Side-chain substitutions in a minibinder against the molybdopterin synthase sulfur carrier subunit

The surface that this binder covered on the molybdopterin synthase sulfur carrier subunit was a patch of largely hydrophobic strand residues, bordered by charged side chains and by a proline-containing loop near the C terminus. The binder was a helical protein of 88 residues. All the structures and binding effects described here were computed rather than measured.

Target sequence: MKIRVRCFAAVRDIVGAGELIVELPEGSTLGHLVQQLSSRFPRLQSLAGSVLFSVNREYASVETQLAAGDEVAFIPPVSGGSGV

Starting binder sequence: SLEARKELRKMVDELEKALDAGASLDDLSKLVDEIADFARKNIVVEGETVPQRIFKNVIDHPDEYEKEVESKNDFYILVIVVFKAFLQ

Co-folded model of the target and the binder:
């Protein structure tokens, strides 16, 4: 099944695009999506605990089951200078 | 308060409907400004959950999120998502 992923802020910078299509097995959860993307983009692993996830514009957890054509958003916090 | 959160949810639902109906960028921006201003004046964020932290980020630093998007539509979608997540 194909999932539309919207990437914001630091997630967009890590992935290199504001949107991508990810193919997952039927019955996959949001957690499976995050794991697949973290394997492709290892820098996501350090951010994943701080990212707000949504499915079809509704707040979601890693246990949320996905369906074909779902839109998933990855929204991280923005820095207020904490990198010092 | 519960009444402030209900009013905020109605305003967010109005923004989402306007976005899906193809409202002008000017109309959508006015709605976002009203929503953010209402939230800053009437909503207290008491915790540190991911939705609570991102919600406070957006209302305190909307320009930081707005400049990080490729289009204004993406910013409006971000506002809808973040505020829905906070309001559950």
């Amino acid at each position: 099944m194909k999932i539309r992923v919207r990437c914001f802020a630091a997630v967009r910078d890590i992935v290199g695009a504001g949107e991508l299509i990810v193919e997952l097995p039927e019955g996959s959860t949001l957690g499976h999506l995050v794991q697949q993307l973290s394997s492709r983009f290892p820098r996501l692993q350090s951010l994943a605990g701080s990212v707000l996830f949504s499915v079809n514009r509704e707040y979601a957890s890693v246990e949320t089951q996905l369906a074909a054509g779902d839109e998933v958003a990855f929204i991280p916090p923005v820095s207020g200078g904490s990198g010092v | 308060s519960l009444e402030a959160r209900k009013e905020l949810r109605k305003m967010v639902d109005e923004l989402e409907k306007a976005l899906d109906a193809g409202a002008s960028l000017d109309d959508l921006s006015k709605l976002v400004d009203e929503i953010a201003d209402f939230a800053r004046k009437n909503i207290v964020v008491e915790g540190e959950t991911v939705p609570q932290r991102i919600f406070k980020n957006v209302i305190d630093h909307p320009d930081e999120y707005e400049k990080e998007v490729e289009s204004k539509n993406d910013f409006y979608i971000l506002v809808i998502v973040v505020f829905k997540a906070f309001l559950q």

In the starting model, binder helices 3 and 5 covered the target's F8, L52, Y59 and I75, while helix 4 lay against its loop around V78. Salt bridges joined binder E16 and D20 to target R57, binder E70 to target R12, binder D74 to target R6, and binder K84 to target E58. Each trial made substitutions in the current lead, the best binder up to that point.

Trial 1 combined E64Q, E70R, D74E and A85M, and the binder was predicted to bind far worse. The original residues had touched target V78, R12, R6 and the L52/Y59 pair, respectively, but the variant could not be placed reliably. E70R may have turned attraction to target R12 into repulsion, although no single substitution could be blamed.

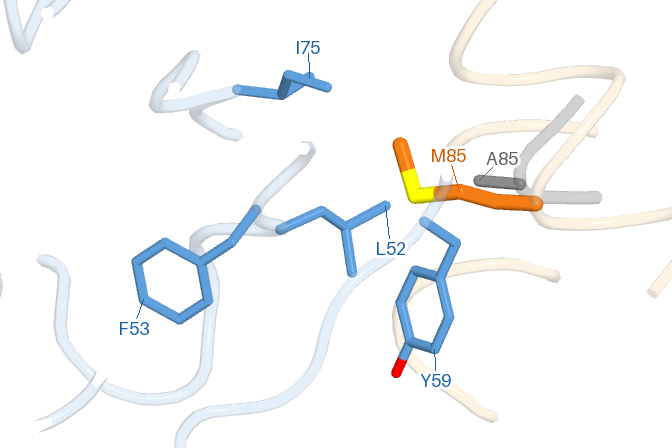
A85M is shown with the old side chain in gray, the new one in orange, and target L52, F53, Y59 and I75 in blue. Only one of the repeated predictions is pictured each time, with dashes for its possible hydrogen bonds; the text goes by what most predictions agree on, which may be fewer bonds.

Carrying E64Y, E70R, D74F and V81E in trial 2, the binder was expected to attach far less firmly. No dependable complex emerged. The set removed the acidic partners of target R12 and R6 and put a charge where valine had rested against target S54, R57 and I75, any of which could have been costly.

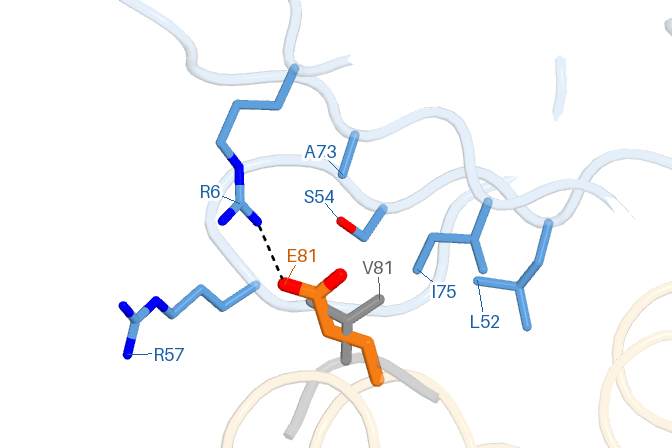
V81E is shown among target R6, L52, S54, R57, A73 and I75.

The V50H mutant of trial 3 was computed to be affinity-reducing. Valine, in helix 3, had sat against target S50 and L52. Histidine instead touched G49 and S50 and hydrogen-bonded to the G49 backbone, while binder E70 lost its salt bridge to target R12. The new bond apparently did not repay those losses.

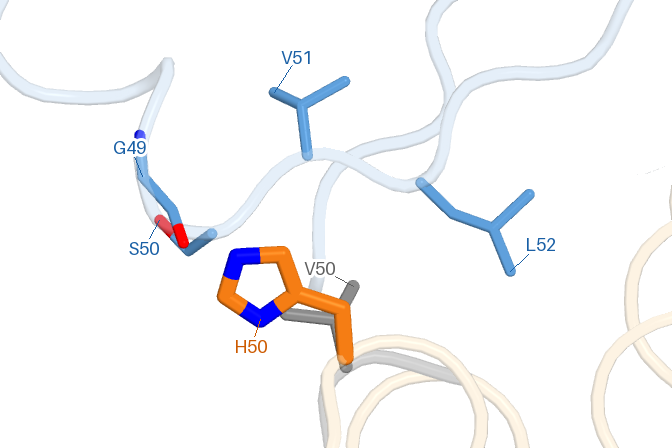
V50H is shown beside target G49, S50, V51 and L52.

With R53S in trial 4, the binder was predicted to bind about equally well. This helix 3 arginine had only grazed target S50, and serine made no lasting contact, so there was probably little to lose. Binder E64 also let go of target V78. The substitution was not kept.

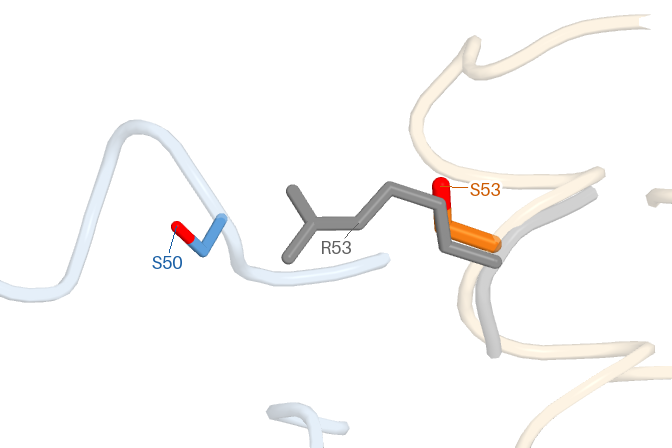
R53S is shown near target S50.

Carrying E16D, P51V, I54L and D74Y in trial 5, the binder was modelled as attaching far less firmly, and its position became uncertain. Binder P51 had met target Y59, and I54 had nestled among target L52, I75, P76 and P77. Reshaping these side chains may have spoiled the fit, but the set also shortened an acid paired with target R57 and removed the one paired with R6.

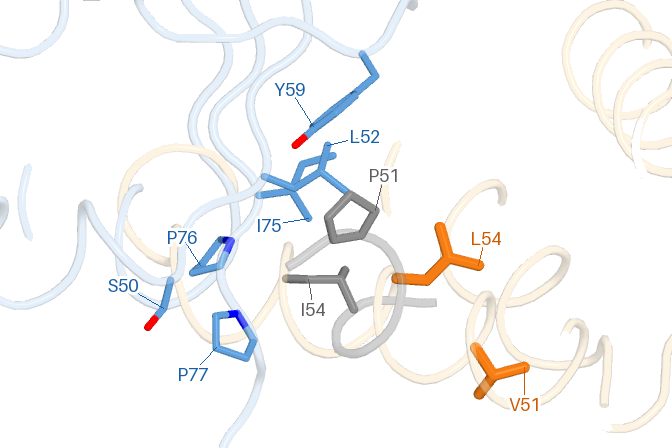
I54L and P51V, overlaid on the earlier design's pose, are shown with target S50, L52, Y59, I75, P76 and P77.

Trial 6, comprising L19Y, P51D, N57W and L78E, was classed as strongly affinity-reducing in the prediction. There was no trustworthy complex to inspect. Binder L19 had only brushed target R57, but N57 had hydrogen-bonded to the target V78 backbone, and P51 and L78 had covered target Y59, F8 and I75. Burying carboxylates against such groups strips away their water, a plausible contributor here.

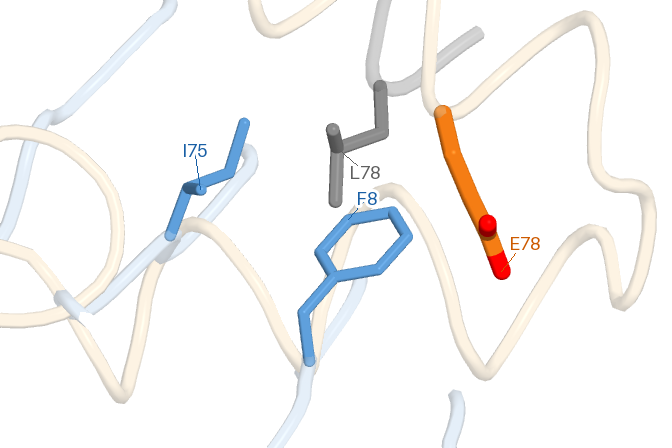
L78E, overlaid on the earlier design's pose, is shown against target F8 and I75.

When H61N was made in trial 7, predicted binding stayed about the same. The histidine, in a binder loop, had no persistent partner, whereas asparagine reached target G80. Touching a glycine seemed to add little, and the current lead stood.

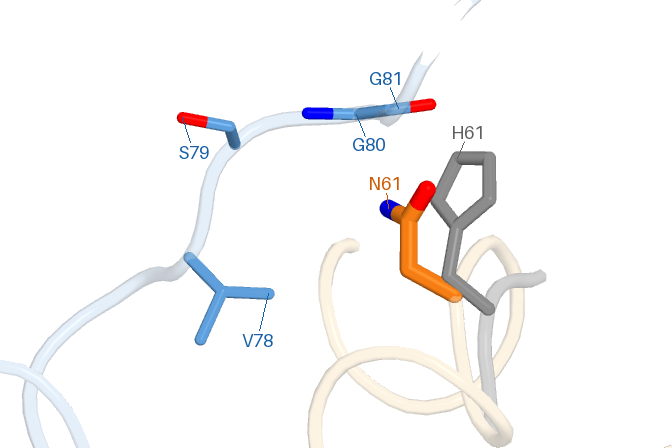
H61N is shown alongside target V78, S79, G80 and G81.

Carrying V50Y in trial 8, the binder was expected to attach less firmly. Tyrosine retained target S50 and L52, added V51 and P77, and hydrogen-bonded to the S50 backbone. However, binder I54 lost target P76 and P77, and binder E64 lost target V78. Together with V50H, this suggested that a ring here made its own contacts at the expense of others.

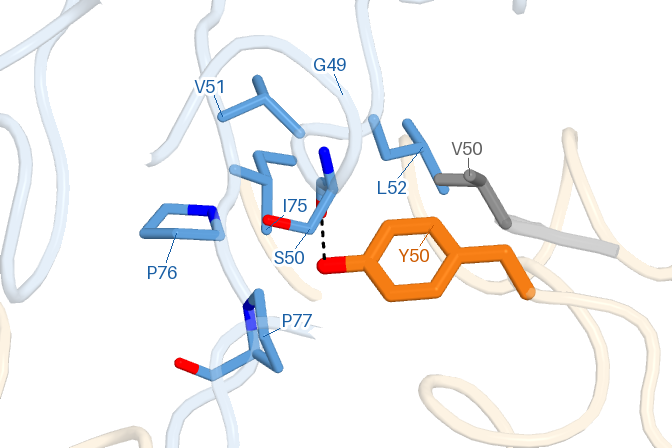
V50Y is shown with target G49 to L52 and I75 to P77.

The Y65V mutant of trial 9 was computed to be roughly affinity-neutral and was not kept. Valine, in helix 4, still touched target V78 but could not reproduce tyrosine's hydrogen bonds to the P76 and V78 backbone. Other contacts shifted both ways, with binder P51 gaining target L52 and binder I54 losing target P76, for example, so the changes may have balanced.

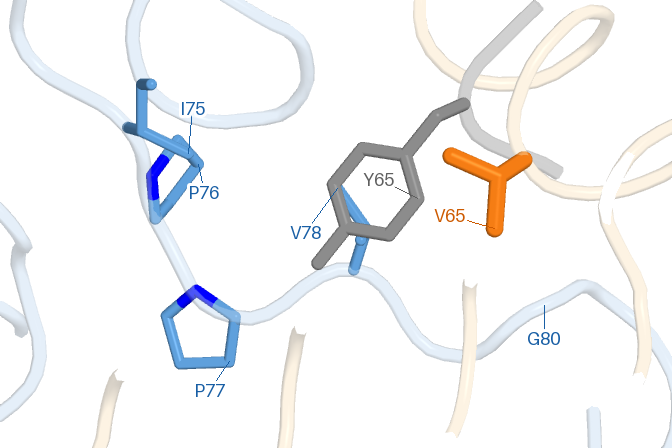
Y65V is shown beside target I75, P76, P77, V78 and G80.

With Y76R in trial 10, the binder was predicted to bind far better, and it became the current lead. The helix 5 tyrosine had made no stable contact, whereas arginine lay against target R57 despite their like charges. Binder E68 gained a hydrogen bond to the target A9 backbone, N73 bonded to target E71, and D74 met target F8. Meanwhile, binder E16 and D20 lost their bridges to R57, and V50 left target S50. Arginines can stack, but the benefit may instead have come from this wider resettling.

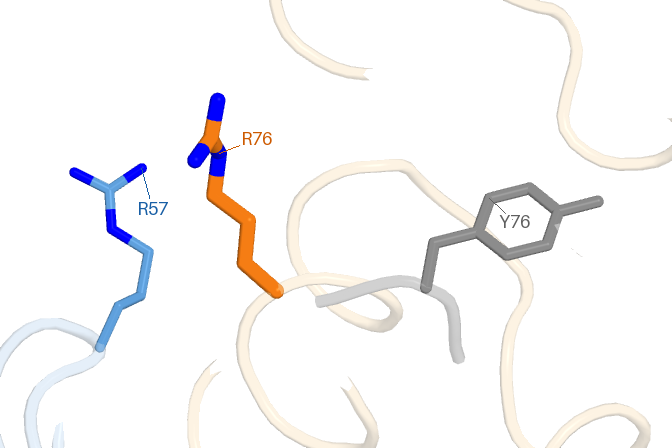
Y76R is shown near target R57, with the old binder superimposed on the new pose.

Carrying Y65L, V81Q, A85W and Q88I in trial 11, the binder was expected to attach far less firmly than the current lead, and no reliable arrangement was found. Binder Y65 had bonded to the target P76 backbone, while V81, A85 and, marginally, Q88 had adjoined target Y59. Glutamine and tryptophan may have crowded that area, though their effects were not separated from the rest.

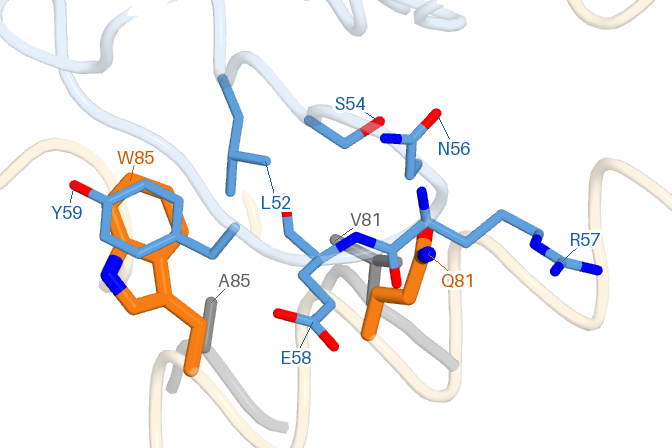
V81Q and A85W, overlaid on the earlier design's pose, are shown with target L52, S54 and N56 to Y59.

Trial 12, combining G47E, H61N, E70K and S71D, was computed to be affinity-enhancing, and all four substitutions were carried forward. Of these loop positions, only H61 had steadily touched the target in the current lead, at G80, and none did afterwards. Binder E64 gained target G80, I77 traded target A73 for R57, and N73 lost its bond to target E71. These contacts did not explain the improvement.

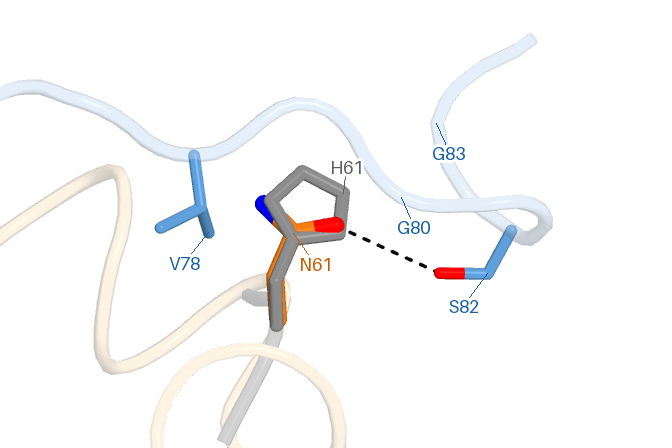
H61N is shown with target V78, G80, S82 and G83.

When V82P was made in trial 13, the binder was predicted to bind about equally well. Valine had touched target I75, and proline touched L52 instead, while binder Y65, I77 and V81 gained contacts. Those gains may have offset the strain that proline usually brings to a helix. The current lead retained valine.

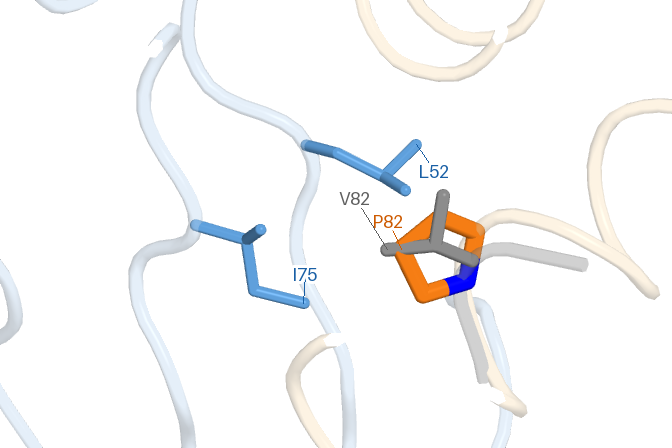
V82P is shown with target L52 and I75.

Carrying S29T in trial 14, the binder was expected to attach with much the same firmness. Neither side chain at this helix 2 position engaged the target, which fitted the outcome, and the substitution was dropped.

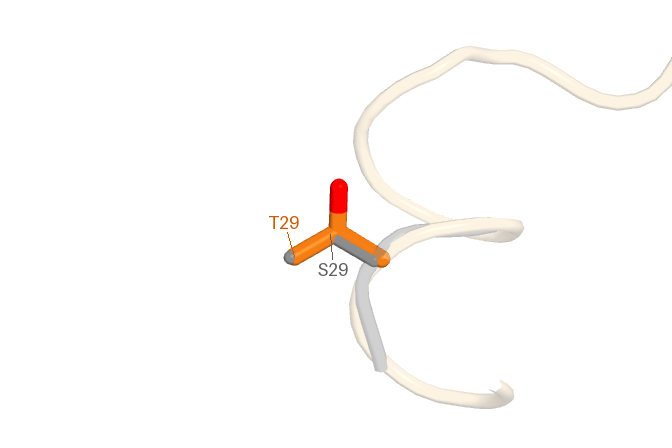
S29T is shown with no target residue near enough to draw.

The trial 15 mutant, with V50F, E64H, E68F and V81M, was predicted to be strongly affinity-reducing and could not be positioned with confidence. Binder E68 had held the target A9 backbone by a hydrogen bond and R12 by a salt bridge, chemistry that a phenyl ring cannot supply. The set also altered a partner of target V78 and enlarged the valines facing target L52 and S54, leaving several possible causes.

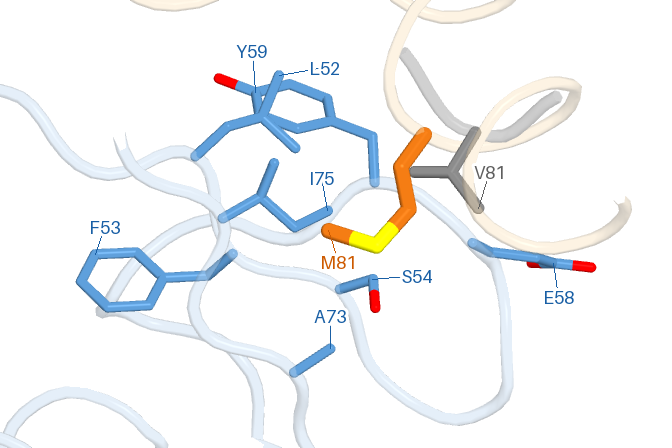
V81M, overlaid on the earlier design's pose, is shown among target L52, F53, S54, E58, Y59, A73 and I75.

With V79F in trial 16, the binder was predicted to bind better, and the substitution was kept. Neither residue at this helix 5 position held a target contact. Binder N61 gained target V78, N73 regained its bond to target E71, and I77 returned from target R57 to A73. Binder E64 left target G80, and the charge of R76 was no longer close to that of target R57. Phenylalanine may have acted indirectly, by adjusting how the helix sat.

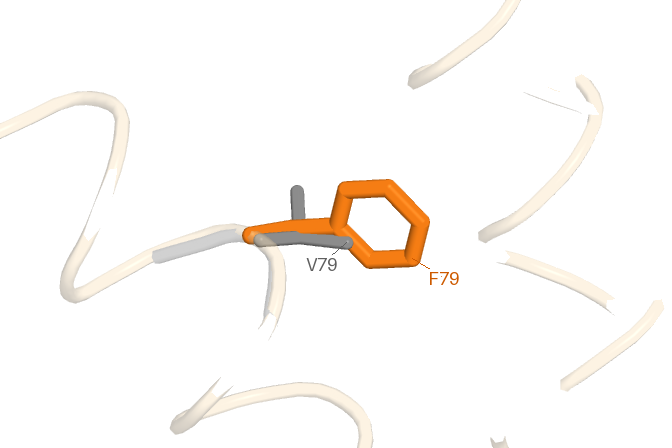
V79F is shown with no target residue close enough to appear.

The best design overall carried G47E, H61N, E70K, S71D, Y76R and V79F. Its interface was modelled confidently, and it was predicted to bind far better than the starting binder.

Final binder sequence: SLEARKELRKMVDELEKALDAGASLDDLSKLVDEIADFARKNIVVEEETVPQRIFKNVIDNPDEYEKEVKDKNDFRILFIVVFKAFLQ

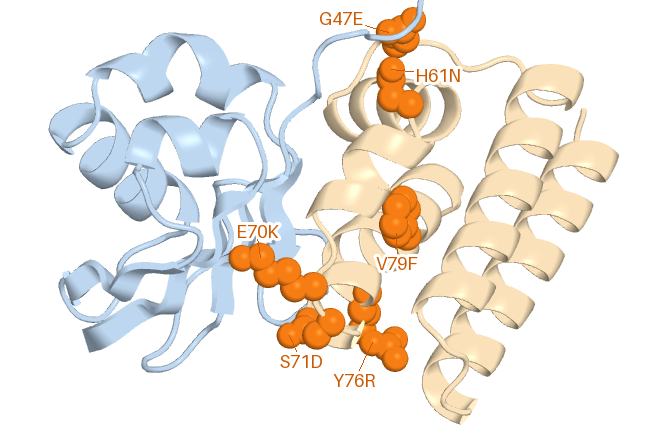
The whole final complex is shown with the target in pale blue, the binder in pale orange, and side chains that differ from the start as orange spheres.

For this target, the predictions favored a center of small or aliphatic binder side chains: V50, P51 and I54 around target L52, and I77, L78, V81, V82 and A85 across target F8, I75 and Y59. Around it, they favored a design with acidic E68 and D74 facing target R12 and R6, N57 and N73 supplying hydrogen bonds, and Y65 beside the target's proline loop. Most of these roles rested on modelled contacts alone, and valine at binder position 65 and proline at 82 were tolerated. The clearest individual preferences were arginine at binder position 76, against target R57, and phenylalanine at 79, outside the contact surface. The predictions argued against rings at binder position 50, even ones that added hydrogen bonds, and against changing several interface residues at once, as in the sets that put charge or bulk into the center or removed the acids at its rim.